Antibody Fv design against a Chitinophagaceae MoaD/ThiS family protein

A loop lysine stood out at the binding site on this target, a MoaD/ThiS family protein from Chitinophagaceae, its positive charge lying beside a stretch of largely nonpolar strand surface. The binder was an antibody Fv. All structures and effects on binding described here were computed, and none was measured in a laboratory.

Target sequence: MDITVLFFGQLAELADTNETVFQSVIDTDALKIQLQQKYPPFADAAYIIAVNKIVTDQNIPLFNGATVALLPPFSGG

Starting binder: VH: EVQLVESGGGLVQPGGSLRLSCAASGYTKSVYWMHWVRQAPGKGLEWVGYNNVNNGFTNYNEKFKGRFTISSDKSKNTAYLQMNSLRAEDTAVYYCSREIRWGGSAYWGQGTLVTVSS VL: DIQMTQSPSSLSASVGDRVTITCRASQAIYDFLAWYQQKPGKAPKLLIYSASTLQTGVPSRFSGSGSGTDFTLTISSLQPEDFATYYCQEYLSGEDTFGQGTKVEIK

The predicted pose of the binder on its target:
């Protein structure tokens, strides 16, 4: 079960890559935990999650082949 | 280099059906989306929908939902647009395009003309 | 869904002129904005993505600016091959939307 993660903006510098693959990730809450384990600076970073081009602020399930984008926070609404 | 070729356009009567194909060549390991975009004669570009080729997810312009279905066959590197219950206002050139890594549609086919007329 | 309002719908200009086209989104799209050029009988060609990133092979006289809701395409010195129709597109949401287009004609 592979999840592709895309890093945008300064998050790509934080990860020292613009894309990676995670395995065995069941939902977005689990992804957040694995992100900070693989890339420790993400424990303190602010970011927005989009799954398959849909921004979400809730925990949602992740399926094999899902594309997850990590975006810098918006500067205002 | 990525190349896209649409086919399957033609003349069809109102109420009819037609399936368009978009054959892609060129290899990419990154995530990408195959889009369908149409243009009625003398009019602007209208987005129809996409297929995320990595996972098969589709999304549609709400205007076409229920009448149009987007699919793909990864083994043939081909995307499809199934159009049902066609109307005169569906007359347009239909393009496929490829968007790589959420960076806009960099690759376009030549388009295929669909004419819906009695 | 997001509405894209493009302005002007047409303009006439001379070779060498500076041309500015604007695009406004009905809600914030961050930098997920692309600009395309289309000539009669041809497919659209991507000029700019991510609001300001120039696509490979596109001349440097094209530039894009803006973020959020207000975006601008600028051609710094119009060339004969630049007479075409230009479209903006948001590609943030699950439902991509094009502006209505701007036709740039020779004066």
């Amino acid at each position: 079960m592979d999840i592709t993660v895309l890093f945008f903006g300064q998050l790509a510098e934080l990860a020292d890559t613009n894309e990676t693959v995670f395995q065995s990730v069941i939902d977005t809450d689990a992804l957040k935990i694995q992100l900070q384990q693989k890339y420790p600076p993400f424990a303190d970073a602010a970011y927005i999650i989009a799954v398959n081009k849909i921004v979400t602020d809730q925990n949602i399930p992740l399926f094999n082949g899902a594309t997850v984008a990590l975006l810098p926070p918006f500067s205002g609404g | 280099e990525v190349q896209l070729v649409e086919s399957g356009g033609g003349l069809v009567q109102p109420g009819g059906s037609l399936r368009l194909s978009c054959a892609a060549s060129g290899y990419t390991k990154s995530v990408y989306w195959m889009h369908w975009v149409r243009q009625a004669p003398g009019k602007g570009l209208e987005w129809v929908g996409y297929n995320n080729v990595n996972n098969g997810f589709t999304n549609y312009n709400e205007k076409f939902k229920g009448r149009f279905t987007i699919s793909s066959d990864k083994s043939k590197n081909t995307a499809y647009l199934q159009m049902n219950s066609l109307r005169a206002e569906d007359t347009a050139v239909y393009y496929c395009s490829r968007e790589i890594r959420w960076g806009g549609s960099a690759y376009w086919g030549q388009g295929t003309l669909v004419t819906v007329s009695s | 869904d997001i509405q894209m309002t493009q302005s002007p719908s047409s303009l006439s200009a001379s070779v060498g002129d500076r041309v500015t086209i604007t695009c406004r989104a009905s809600q914030a799209i961050y930098d997920f904005l692309a600009w395309y050029q289309q000539k009669p009988g041809k497919a659209p060609k991507l000029l700019i993505y991510s609001a300001s990133t120039l696509q490979t092979g596109v001349p440097s006289r094209f530039s894009g600016s803006g973020s959020g809701t207000d975006f601008t395409l600028t051609i710094s010195s119009l060339q004969p091959e630049d007479f075409a129709t230009y479209y903006c597109q948001e590609y943030l949401s699950g439902e991509d939307t094009f502006g209505q287009g701007t036709k740039v004609e020779i004066k």

Binder residues carry H: for the heavy chain or L: for the light chain, and target residues have no prefix. Numbering runs sequentially along each chain and follows no antibody scheme. In the starting model the lysine, K53, formed a salt bridge with H:E99 and lay against H:W33, H:Y50 and H:W102. Each mutant was compared with the parent sequence, meaning the best design up to that point.

For binding to the target, H:W33Q was predicted to be detrimental. The CDR-H1 tryptophan had rested against K53 and T67, and its broad ring probably gave the lysine's carbon chain a surface that glutamine could not supply. The mutant could not be placed on the target with confidence, so its own contacts were unknown. The tryptophan stayed.

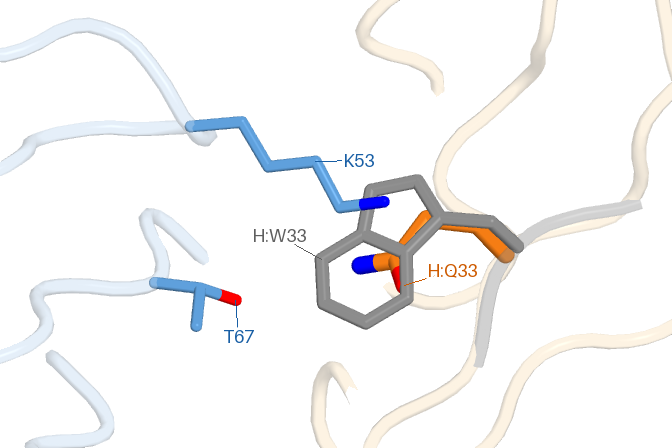
H:W33Q beside K53 and T67, with the old side chain in gray, the new one in orange and target residues in blue. Dashes in these pictures mark polar contacts in a single prediction; only those that persist from model to model count as bonds in the text.

Binding-wise, the L:L92F variant was predicted to be greatly improved. Leucine at this CDR-L3 position had only grazed K53, whereas phenylalanine reached the hydrophobic side chains of V55 and F74. The neighboring L:S93 also settled against V55 and hydrogen-bonded to its backbone. The larger ring seemed to cover nonpolar surface that leucine had left unused. This mutant became the parent sequence.

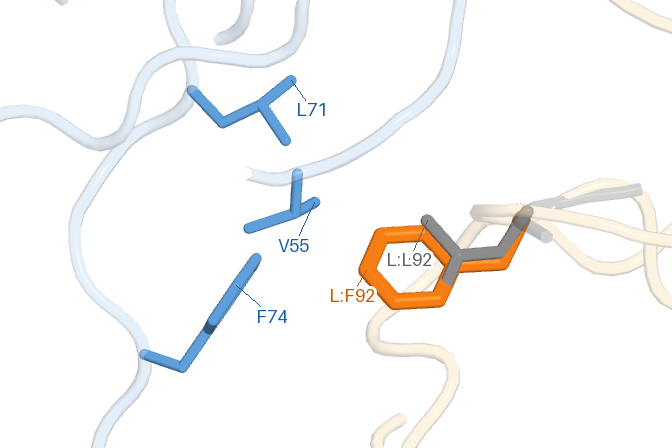
L:L92F with target residues V55, L71 and F74.

H:R101N, in CDR-H3, was predicted to strongly disfavor binding to the target. The arginine's salt bridge with E19 gave way to a hydrogen bond from the shorter, uncharged asparagine. H:S30 lost its own hydrogen bond to E19 and H:V31 left L6, although L:G94 gained a backbone hydrogen bond with K53. A neutral partner was apparently a poor substitute for a positive charge opposite the glutamate, and the mutation was dropped.

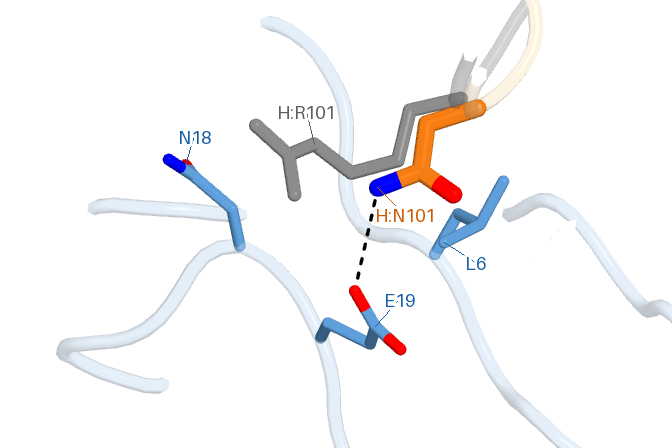
H:R101N with target residues L6, N18 and E19.

The H:W102Y mutant was expected to bind the target less avidly than the parent sequence. This CDR-H3 tryptophan spanned F8, A50, K53 and A69. Tyrosine no longer reached A50, and elsewhere H:V31 lost T4 while H:F57 picked up I54. Alanines leave room for a large side chain above a strand, and the smaller ring probably filled that room less well. Tryptophan was retained.

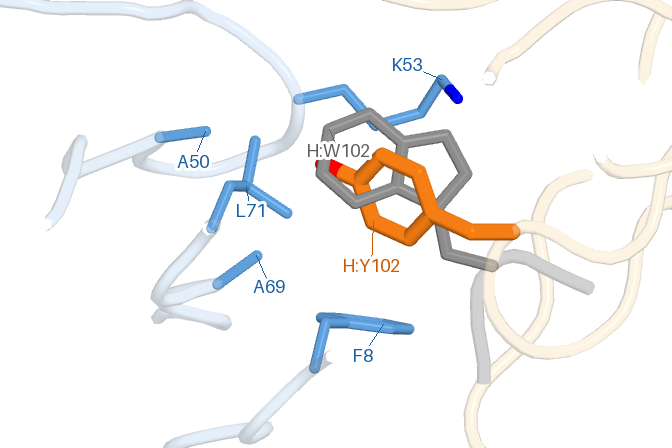
H:W102Y with target residues F8, A50, K53, A69 and L71.

For binding to the target, L:Y91E was predicted to be highly detrimental. Both tyrosine and glutamate at this CDR-L3 position only brushed K53, so direct contacts did not explain the result. L:D96 gained a salt bridge with K53 and H:R101 a hydrogen bond to the F7 backbone, but L:S93 lost its hold on V55. The tyrosine, which was kept, may have been supporting the shape of the loop.

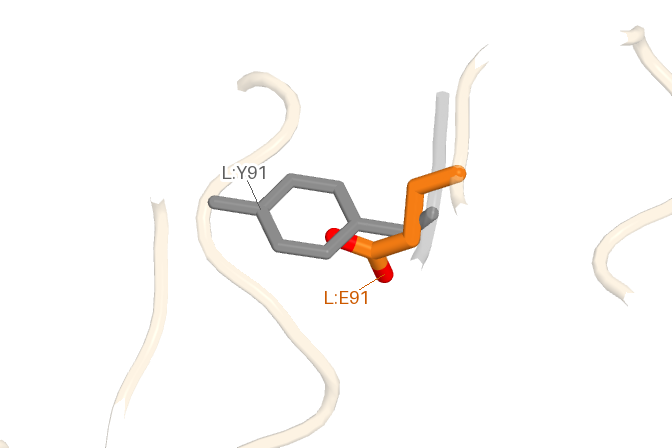
L:Y91E, with no target residue near enough to be drawn.

Binding-wise, the L:Y30N variant was predicted to be essentially unchanged. The CDR-L1 tyrosine had leaned against F74, and asparagine did the same. This suggested that the aromatic ring contributed little beyond what a small polar side chain could offer. The parent sequence stayed as it was.

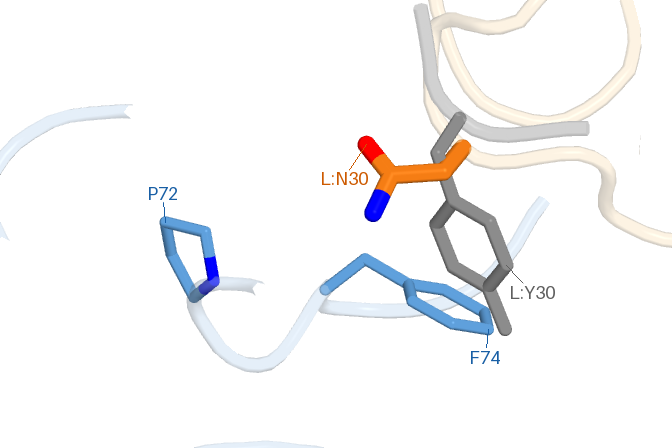
L:Y30N with target residues P72 and F74.

H:W102S, back in CDR-H3, was predicted to weigh heavily against binding to the target. Serine still touched F8 but gave up A50, K53 and A69. H:S30 also lost its hydrogen bond to E19, while the backbone of L:Y91 gained one to K53. So small and polar a residue presumably left most of the nonpolar patch uncovered, and it was not adopted.

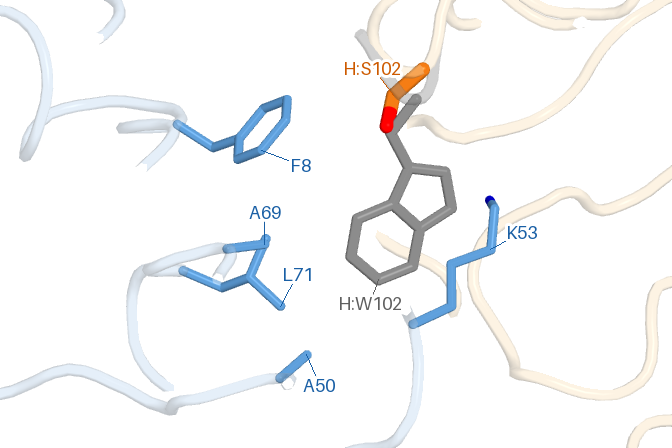
H:W102S with target residues F8, A50, K53, A69 and L71.

The H:W102I mutant was expected to bind the target far less avidly than the parent sequence. Isoleucine kept F8 and K53 but missed both alanines. New polar contacts formed from H:R101 to F7 and from L:G94 and L:D96 to K53, while H:V31 parted from L6 and L:S93 from V55. Hydrophobicity alone was evidently not enough. Taken with tyrosine and serine, the result pointed to a need for a broad, flat ring, and tryptophan remained.

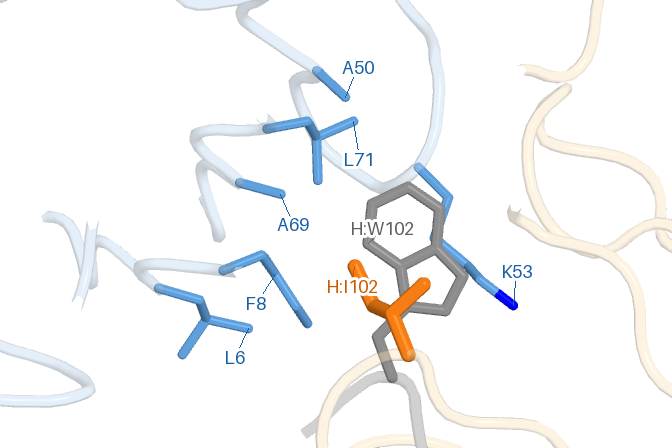
H:W102I with target residues L6, F8, A50, K53, A69 and L71.

For binding to the target, L:Y30R was predicted to be beneficial. Arginine preserved the tyrosine's contact with F74, extended to L71 and donated a hydrogen bond to the backbone of P72. L:G94 also gained a backbone hydrogen bond with K53. The advantage probably came from a long, flexible chain with a donor at its tip, which could reach a carbonyl that neither tyrosine nor asparagine had engaged. The mutation joined L:L92F in the parent sequence.

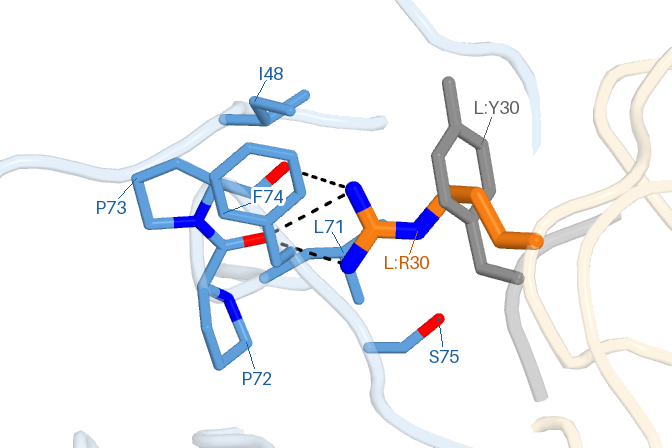
L:Y30R with target residues including L71, P72, P73 and F74.

Binding-wise, the H:V31L variant was predicted to be about the same as the parent sequence. The CDR-H1 valine had sat against T4, L6 and T67, whereas leucine made no consistent contact. The adjacent H:Y32 instead moved onto T4 and L6 and hydrogen-bonded to E19, which may have offset the loss. Valine was kept.

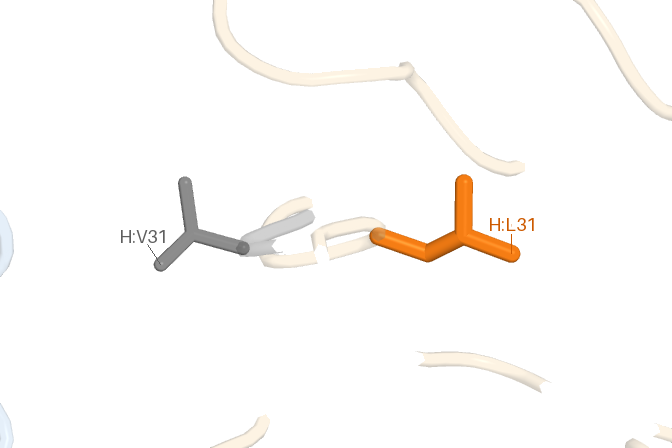
H:V31L, with the old binder laid onto the new pose and no target residue close enough to be drawn.

H:R101K, in CDR-H3, had a roughly neutral predicted influence on binding to the target. Like arginine in the current parent sequence, lysine lay along L6, formed a salt bridge with E19 and hydrogen-bonded to N18, though no longer to its backbone. H:N55 also picked up a hydrogen bond to N52. Set beside the asparagine mutant, this suggested that length and positive charge mattered more than the particular end group. Arginine stayed.

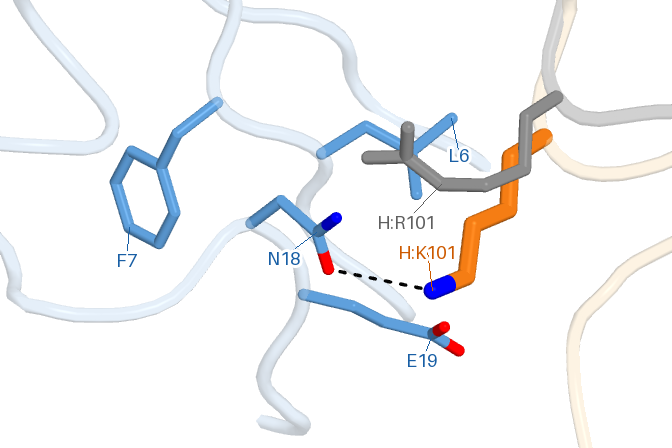
H:R101K with target residues L6, F7, N18 and E19.

The H:N55D mutant was expected to bind the target more avidly than the parent sequence. The CDR-H2 asparagine had hydrogen-bonded to N52 in the starting model, but in this parent it only touched G65. Aspartate made that hydrogen bond and fitted against both G65 and A66, and H:W33 gained a hydrogen bond to N52 as well. A carboxylate of nearly the same size was plausibly a firmer acceptor for the target's amide. The mutation was carried forward.

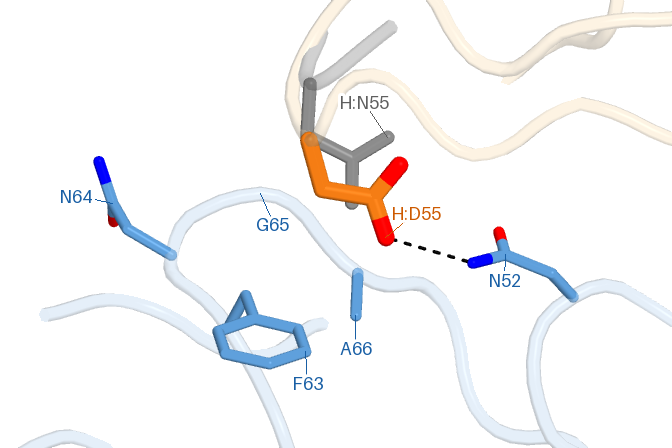
H:N55D with target residues N52, F63, N64, G65 and A66.

For binding to the target, H:D55T was predicted to be detrimental. Threonine kept G65 but lost A66 and the hydrogen bond to N52. H:W33 also came away from N52, and H:V31 from T67. The hydroxyl on this short, branched side chain apparently could not stand in for the carboxylate, so aspartate was retained.

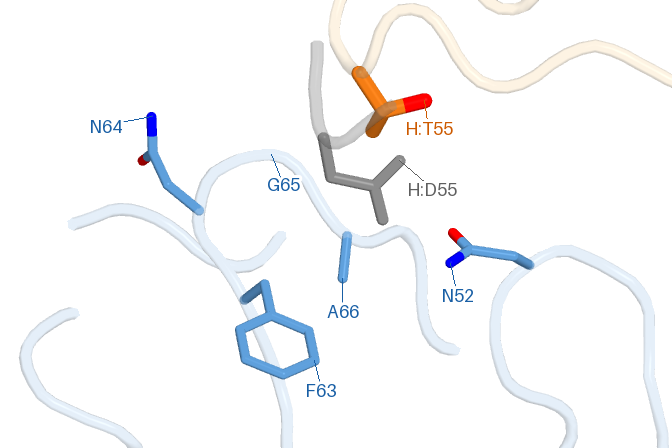
H:D55T with target residues N52, F63, N64, G65 and A66.

Binding-wise, the H:Y50R variant was predicted to be severely impaired. The CDR-H2 tyrosine had flanked K53 and hydrogen-bonded to the N52 backbone. Arginine still lay against K53 but lost that bond and brought its own positive charge close to the lysine's. Hydrogen bonds from H:H35 to K53 and from H:W33 to N52 disappeared, as did the contact of H:V31 with L6, although L:S93 gained a bond to the K53 backbone. Charge repulsion was the likely cause, and the mutation was discarded.

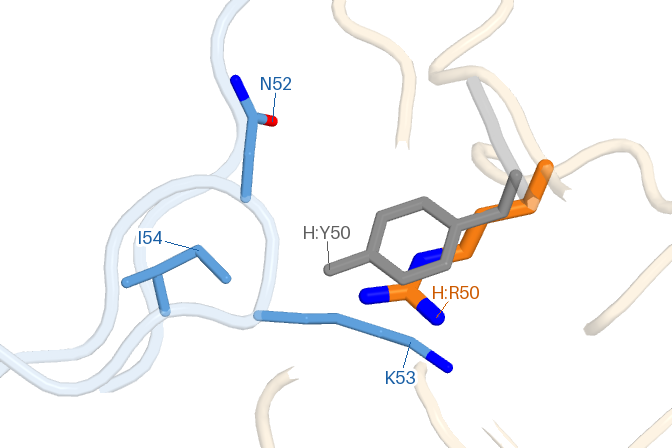
H:Y50R with target residues N52, K53 and I54.

H:N54T, also in CDR-H2, was predicted to have little influence on binding to the target. Both side chains simply touched G65, and the only addition was a contact between the binder's H:N52 and the target's N52. Either small polar residue seemed adequate here, and the parent sequence was left unchanged.

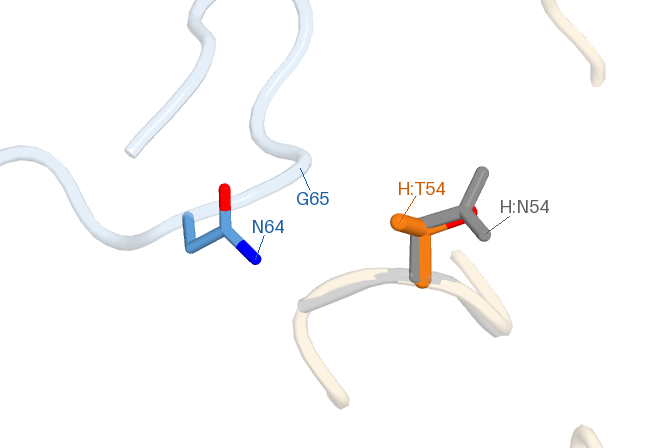
H:N54T with target residues N64 and G65.

The L:F32Y mutant was expected to bind the target less avidly than the parent sequence. The CDR-L1 phenylalanine had nestled against F8 and L71, but tyrosine lost F8 and only skimmed L71. In the heavy chain, H:V31 left T4, L6 and T67, while H:Y32 took up T4, L6 and E19. The added hydroxyl probably suited this nonpolar spot poorly and shifted the pose. Phenylalanine stayed.

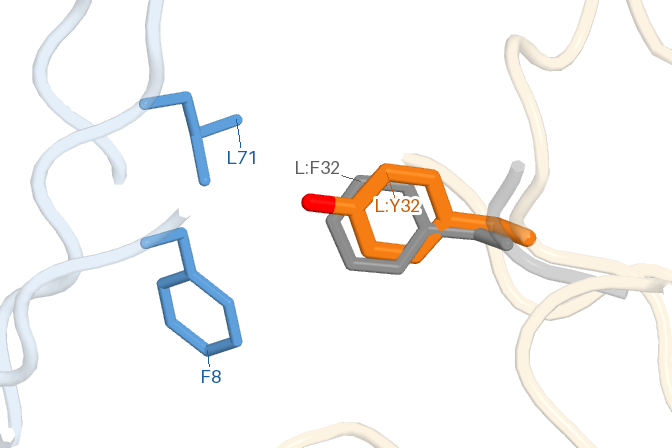
L:F32Y with target residues F8 and L71.

For binding to the target, H:D55W was predicted to be very detrimental. Tryptophan spread over N52, F63 and G65, but lacked the aspartate's hydrogen bond to N52 and its contact with A66. H:W33 no longer pressed against N52, H:V31 lost T67, and H:H35 lost its hydrogen bond to K53. The bulky ring seemed to reach F63 at the expense of the surrounding fit, and it was not kept.

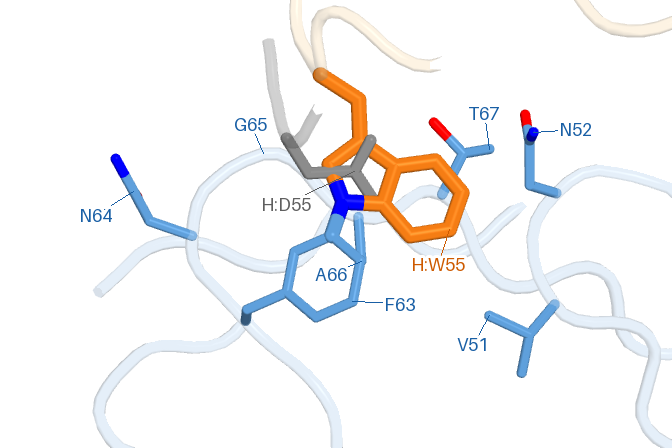
H:D55W with target residues including N52, F63, G65, A66 and T67.

Binding-wise, the H:D55Y variant was predicted to be greatly impaired. Tyrosine touched N52, F63, G65 and A66 but did not hydrogen-bond to N52. The bonds from H:W33 to N52 and from H:H35 to K53 were lost too, along with the contact of H:V31 with T67, while H:R101 gained contact with N18. As with tryptophan, extra surface apparently could not compensate for a disturbed polar network. Aspartate remained.

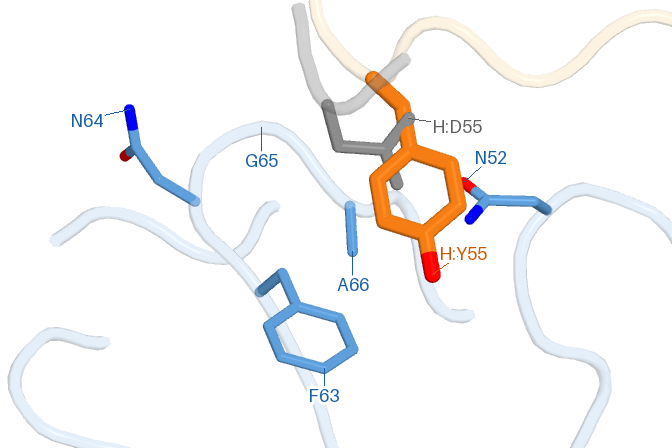
H:D55Y with target residues N52, F63, N64, G65 and A66.

The best design overall was H:N55D/L:Y30R/L:L92F. Its interface was modelled with confidence, and it was predicted to bind far better than the starting Fv.

Final binder: VH: EVQLVESGGGLVQPGGSLRLSCAASGYTKSVYWMHWVRQAPGKGLEWVGYNNVNDGFTNYNEKFKGRFTISSDKSKNTAYLQMNSLRAEDTAVYYCSREIRWGGSAYWGQGTLVTVSS VL: DIQMTQSPSSLSASVGDRVTITCRASQAIRDFLAWYQQKPGKAPKLLIYSASTLQTGVPSRFSGSGSGTDFTLTISSLQPEDFATYYCQEYFSGEDTFGQGTKVEIK

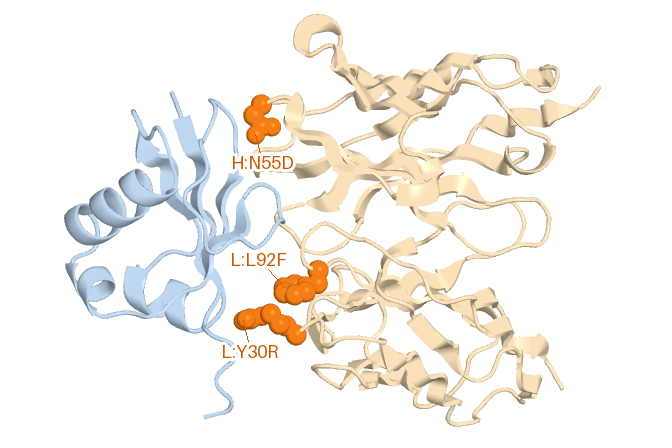
The whole final complex, with the target in pale blue, the binder in pale orange and the side chains that differ from the start as orange spheres.

The predictions favored a binder that enclosed K53 with the aromatic rings of H:W33, H:Y50 and H:W102, and met its charge with H:E99 and a hydrogen bond from H:H35. Tryptophan was preferred at H:102, where it also covered F8, A50, A69 and L71. Phenylalanine suited both L:32, against F8 and L71, and L:92, against V55. The polar features called for a compact acceptor such as aspartate at H:55 for N52, arginine or lysine at H:101 for E19, and a long donor such as arginine at L:30 for the P72 backbone. H:31 and H:54 each tolerated the conservative change tried.

The predictions argued against a positive charge beside K53 at H:50, smaller side chains at H:33 or H:102, and a short neutral residue at H:101. They also disfavored threonine or a bulky aromatic at H:55, an added hydroxyl at L:32, and glutamate in place of L:Y91, even though that tyrosine made little direct contact with the target.